User: The target is Tail protein: MEGEGIMAIEQIPLRAVPAQTVQVTLAGQPVTLYLRQLGGRQYLSASWAGQVLCDTVLMVNRSAILRVPYTGFIGDIAVNDTQGDEAPDYTGWGSRWQLLFNSEA

The starting nanobody is: QLQLVESGGGLVQAGGSMRLSCAASGSIGGYLMGWHRQAPGKQRELVAAIFGDVIHYDDSVKGRFTISRDNTKNTVYLQMNSLKVEDTAVYYCARLDIFPRDKDDYWGQGTQVTVSS

All structures and binding effects here are predictions, not measurements.

Does the nanobody mutant Leu96Asp bind better or worse than this starting template?

Expert: Worse; predicted binding drops. Neither version of the binder's CDR3 loop is placed reliably on the target, so contacts cannot explain why.

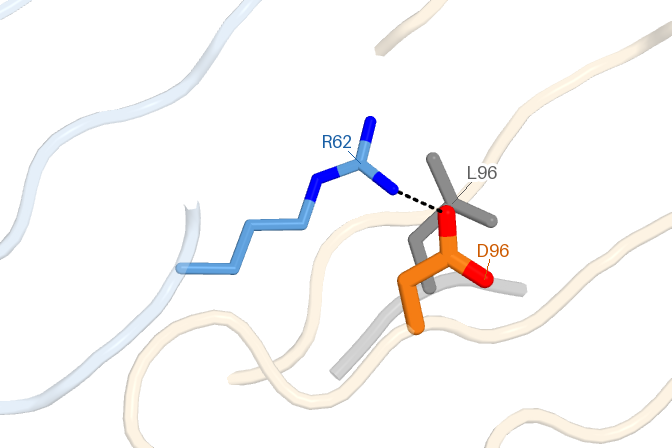
Leu96Asp near target Arg62, with the old side chain gray, the new one orange and the target residue blue. Dashes in these pictures mark polar contacts in a single prediction; some don't hold up in repeat predictions, and the text doesn't count them.

User: In what direction, if any, would Ile98Val move binding?

Expert: Downward, by prediction. The swap trims one carbon from a CDR3 side chain, but with no dependable pose for either design, the cause is unclear.

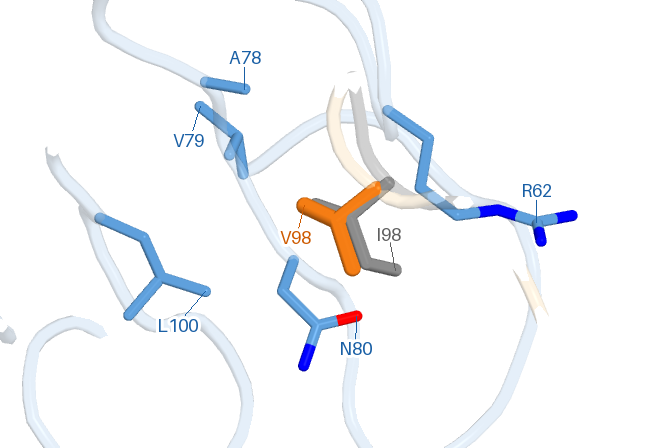
Ile98Val with target Arg62, Ala78, Val79, Asn80 and Leu100.

User: Pro100Gly would impair recognition: true or false?

Expert: False; predicted recognition improves greatly, and this mutant becomes the template. The binder now takes a definite pose, although its Gly100 only grazes target Arg62. Removing the rigid proline may let CDR3 adopt a shape that fits.

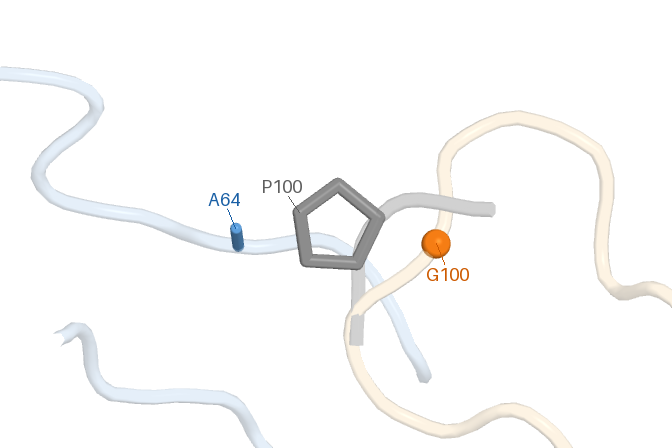
Pro100Gly with target Ala64.

User: Should Val54Phe count as a downgrade from that template?

Expert: Yes, a large predicted downgrade. In CDR2, valine rests against target Glu10 and Gln11, whereas phenylalanine meets Ile9, Gln11, Gln98 and Leu100. Binder His56 gains a hydrogen bond to target Gln98, but binder Phe51 leaves target Asn102, and binder Asp97 loses its backbone hydrogen bond to target Arg62. The bulky ring probably shifts the interface.

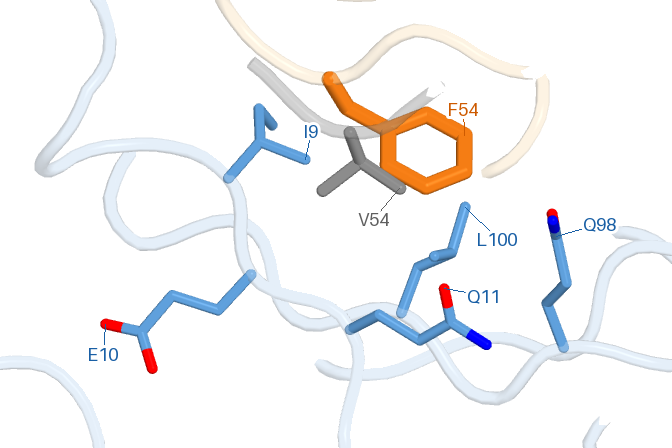
Val54Phe with target Ile9, Glu10, Gln11, Gln98 and Leu100.

User: Does Asp53Tyr bind better or worse?

Expert: Worse, in the predictions. This CDR2 aspartate has no lasting target contact, while tyrosine lies against target Ile6. The added contact does not explain the drop.

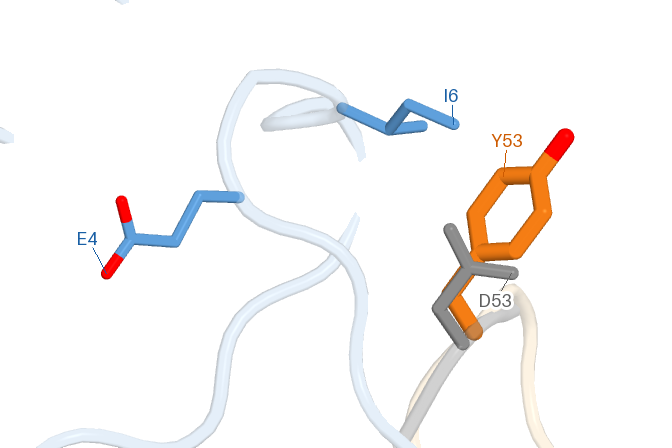
Asp53Tyr with target Glu4 and Ile6.

User: Which way, if any, would Phe99Arg move binding?

Expert: Sharply downward, as computed. The CDR3 phenylalanine nestles among target Asp76, Ile77, Ala78, Leu100, Phe101, Asn102 and Ala105. With arginine, no reliable pose remains, probably because this largely nonpolar pocket cannot accommodate a buried charge.

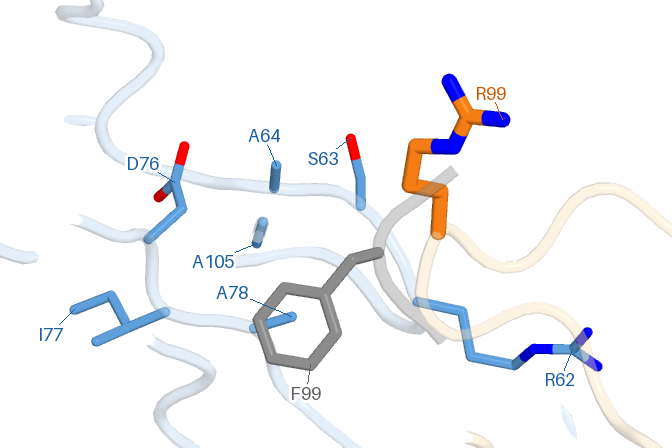
Phe99Arg laid onto the template's pose, with target residues including Asp76, Ile77 and Ala78.

User: True or false: Gly29Glu would impair recognition.

Expert: False; predicted recognition stays about steady, and the template is unchanged. Glycine in CDR1 only brushes target Met7, and glutamate finds no stable partner, suggesting a peripheral position.

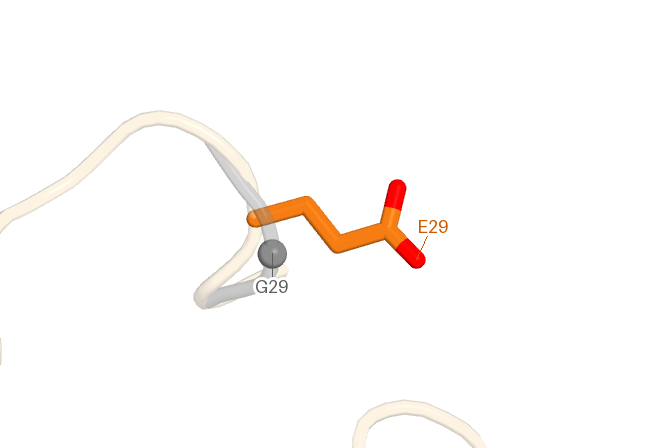
Gly29Glu, with no target residue close enough to draw.

User: Is Leu96Asn a downgrade?

Expert: Yes, a predicted downgrade. Both side chains just skim target Arg62. Elsewhere, binder Val54 reaches target Leu100 and binder Ile98 gains a backbone hydrogen bond with target Ser63. However, that isoleucine leaves target Asn80, and target Arg62 loses its hydrogen bond with binder Asp97 and its packing with binder Lys103. Since aspartate also fares worse, the nonpolar leucine may support the loop's shape.

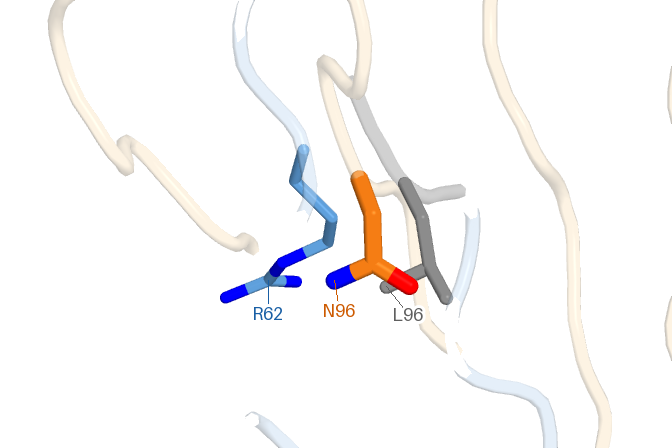
Leu96Asn with target Arg62.

User: Would Phe51Leu bind better or worse than the template?

Expert: Far worse, by prediction. The CDR2 phenylalanine sits against target Ile9, Leu100 and Asn102, and the mutant has no trustworthy pose. Leucine is hydrophobic too, so the ring's size and flat shape seem to matter.

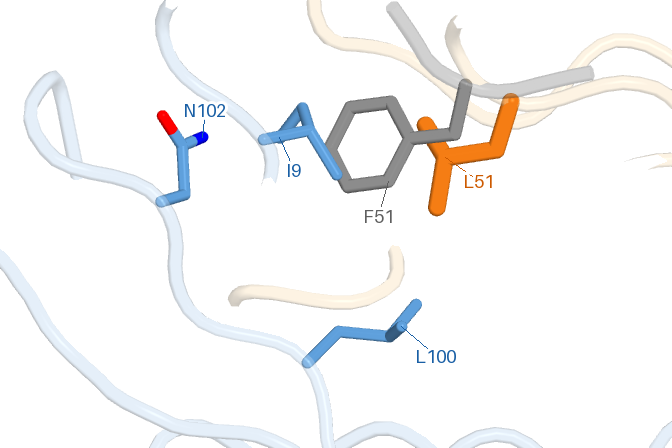
Phe51Leu with target Ile9, Leu100 and Asn102.

User: In what direction, if any, would Phe51Lys take binding?

Expert: Steeply downward, as modelled. The ring's contacts again give way to an uncertain pose. A flexible, charged chain is probably a poor partner for target Ile9 and Leu100.

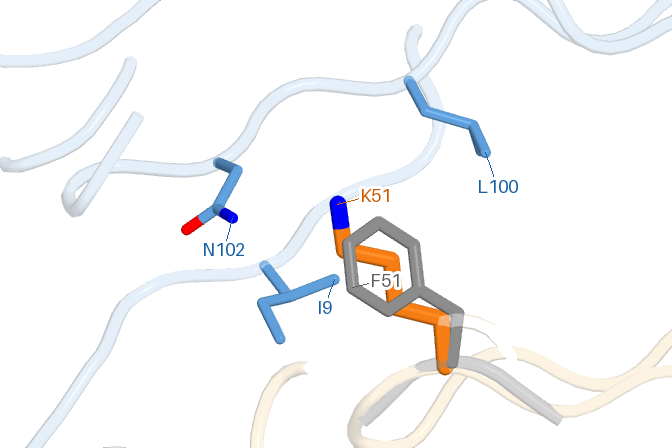
Phe51Lys laid onto the template's pose, with target Ile9, Leu100 and Asn102.

User: Lys103Arg would impair recognition: true or false?

Expert: False; predicted recognition improves, and this swap joins Pro100Gly in the template. The CDR3 lysine leans on target Arg62 and forms a salt bridge with target Asp85. Arginine keeps both and adds a hydrogen bond to the backbone of target Asn61. Its broader array of hydrogen bond donors apparently outweighs the nearby like charge of target Arg62.

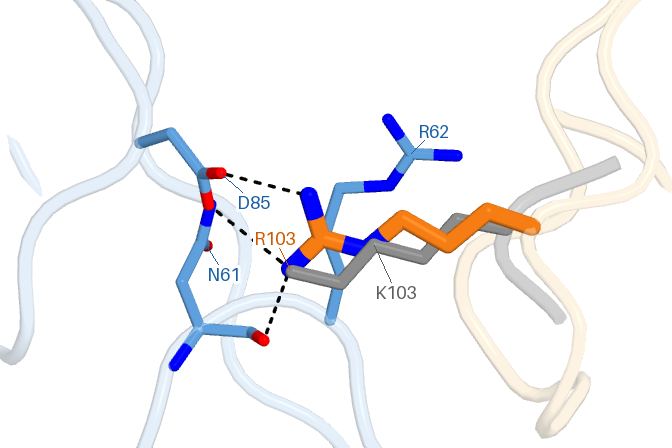
Lys103Arg with target Asn61, Arg62 and Asp85.

User: Should Leu32Lys be considered a downgrade?

Expert: Yes, a large one in the predictions. This CDR1 leucine hardly reaches target Asn80. Lysine hydrogen bonds to it, but binder Ile98 loses its contact there, and binder Val54 parts from target Glu10 and Gln11. The new bond seems to come at the expense of packing.

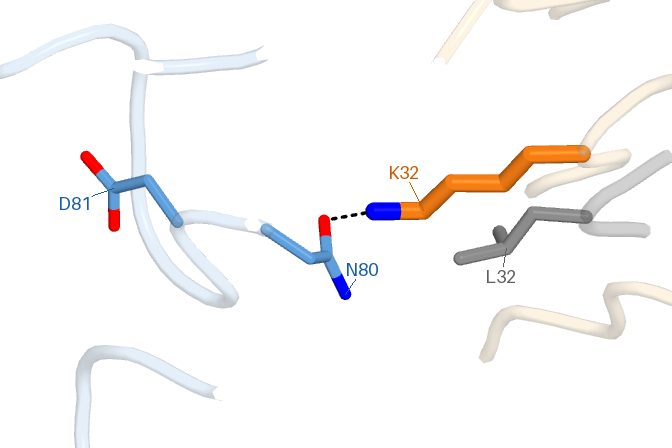
Leu32Lys with target Asn80 and Asp81.

User: Does Arg103Glu bind better or worse?

Expert: Much worse; predicted binding falls sharply. Glutamate keeps none of arginine's contacts with target Asn61, Arg62 and Asp85, although binder Phe99 gains a backbone hydrogen bond with target Ala64. Lysine and arginine both pair with target Asp85, which probably repels an acid.

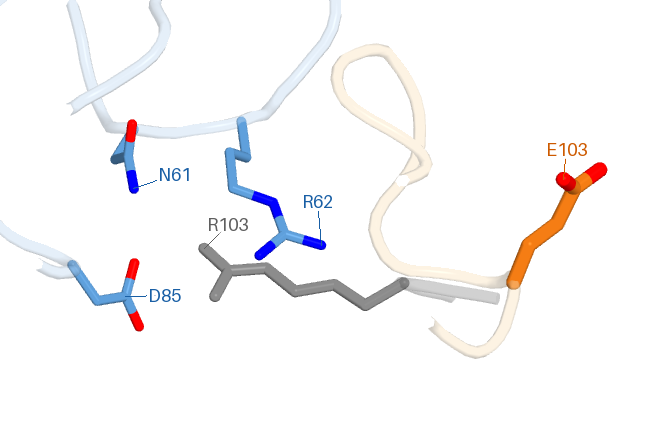
Arg103Glu with target Asn61, Arg62 and Asp85.

User: Where, if anywhere, would Ile98Arg move binding?

Expert: Far downward, as computed. Isoleucine fits against target Arg62 and Asn80, while the mutant has no settled pose. Arginine may crowd the site and repel target Arg62. Together with the earlier valine result, this suggests a need for a nonpolar side chain of isoleucine's size.

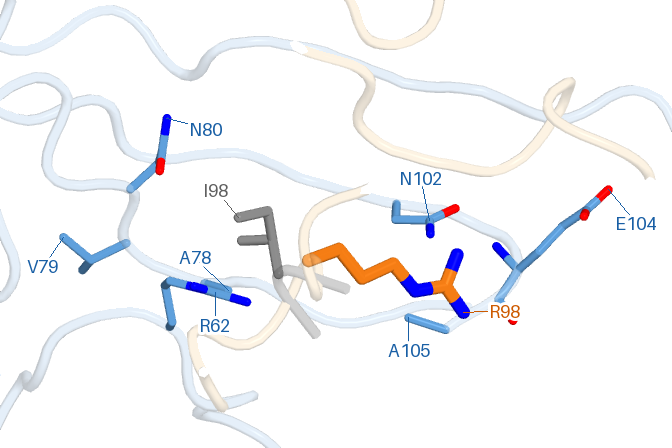
Ile98Arg laid onto the template's pose, with target residues including Arg62 and Asn80.

User: True or false: Leu32Phe would impair recognition.

Expert: True; predicted recognition is badly impaired. The ring presses on target Asn80, which leucine only grazes, and that alone does not explain the loss. Given the lysine result, there may be little room for anything longer than leucine.

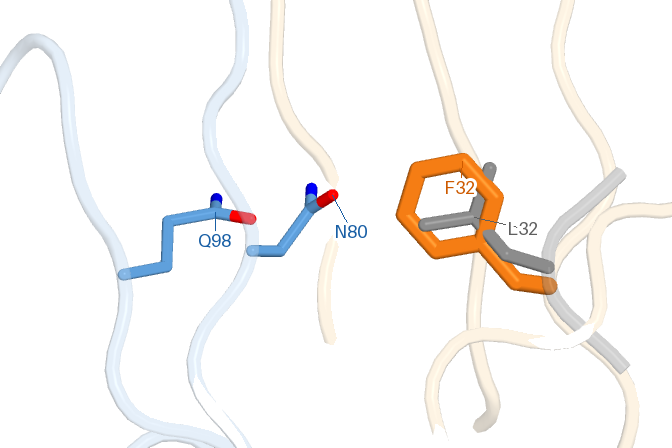
Leu32Phe with target Asn80 and Gln98.

User: Would Gly30Lys be a downgrade?

Expert: No, a large predicted upgrade, and the template takes on this swap. Glycine in CDR1 makes only faint contact with target Met7 and Asn102. Lysine lies along target Met7 and forms a salt bridge with target Glu104, pairings that suit its hydrocarbon stem and charged tip. Binder Ile98 and Phe99 also gain backbone hydrogen bonds with target Ser63 and Ala64, respectively, and the phenylalanine packs against that alanine. Anchoring CDR1 may therefore help seat CDR3.

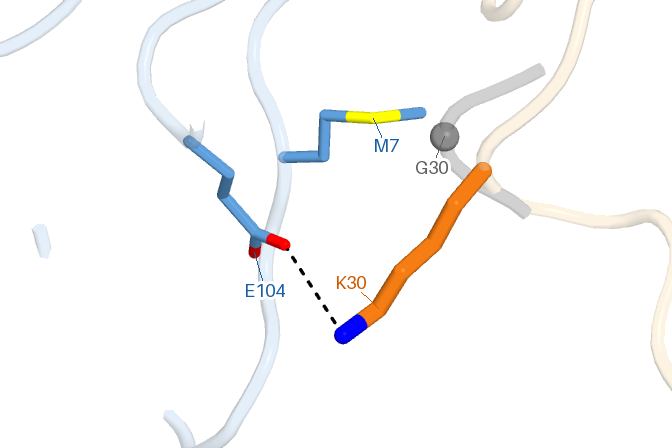
Gly30Lys with target Met7 and Glu104.

User: Does Phe51Tyr bind better or worse than that template?

Expert: Far worse, by prediction. Tyrosine keeps the ring's contacts with target Ile9 and Leu100 and adds a hydrogen bond to target Asn102. However, binder Ile98 and Phe99 lose their backbone bonds with target Ser63 and Ala64, along with the packing on that alanine. Accommodating the hydroxyl may pull CDR3 out of position.

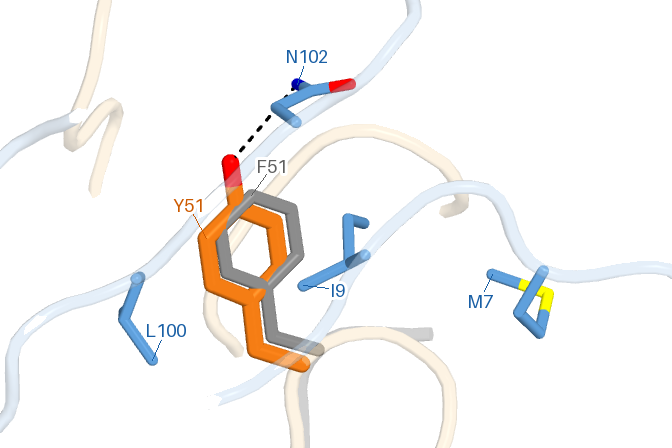
Phe51Tyr with target Met7, Ile9, Leu100 and Asn102.

User: Which design ranks best overall?

Expert: Gly30Lys + Pro100Gly + Lys103Arg, which has a confidently modelled interface and is predicted to bind far better than the start.

Its sequence is: QLQLVESGGGLVQAGGSMRLSCAASGSIGKYLMGWHRQAPGKQRELVAAIFGDVIHYDDSVKGRFTISRDNTKNTVYLQMNSLKVEDTAVYYCARLDIFGRDRDDYWGQGTQVTVSS

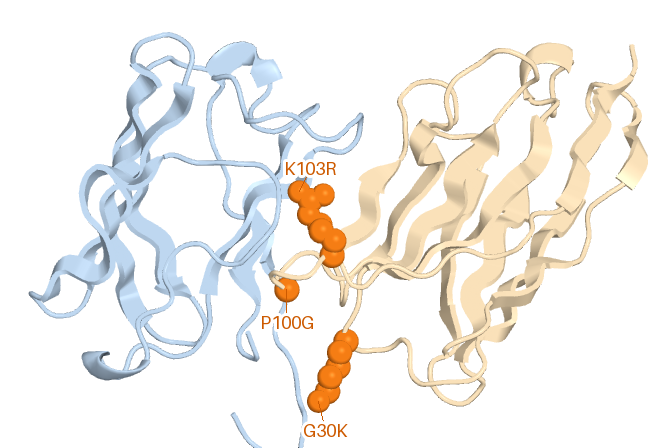
The whole final complex, with the target pale blue, the binder pale orange and side chains that differ from the start as orange spheres.

User: What does this target want from a binder?

Expert: The predictions favor a closely fitted hydrophobic center. Binder Phe99 fills the pocket around target Ile77, Ala78 and Phe101, binder Phe51 covers target Ile9 and Leu100, and binder Ile98 fits against target Arg62 and Asn80. Glycine is preferred to proline at binder position 100, where the CDR3 backbone hydrogen bonds with target Ser63 and Ala64.

Around that center, they favor complementary charges: binder Lys30 with target Glu104, and binder Arg103 with target Asp85. Binder Asp105 also pairs with target Arg62, and binder Leu46 and His56 rest on target Thr82, though no swap tests these.

On the binder, the predictions argue against charge at 51, 98 or 99, an acid at 103, polar replacements for Leu96, and larger side chains at 32, 53 or 54. Even conservative swaps such as Phe51Tyr, Phe51Leu and Ile98Val are disfavored, and an extra hydrogen bond appears to be a poor trade when it disturbs the surrounding fit.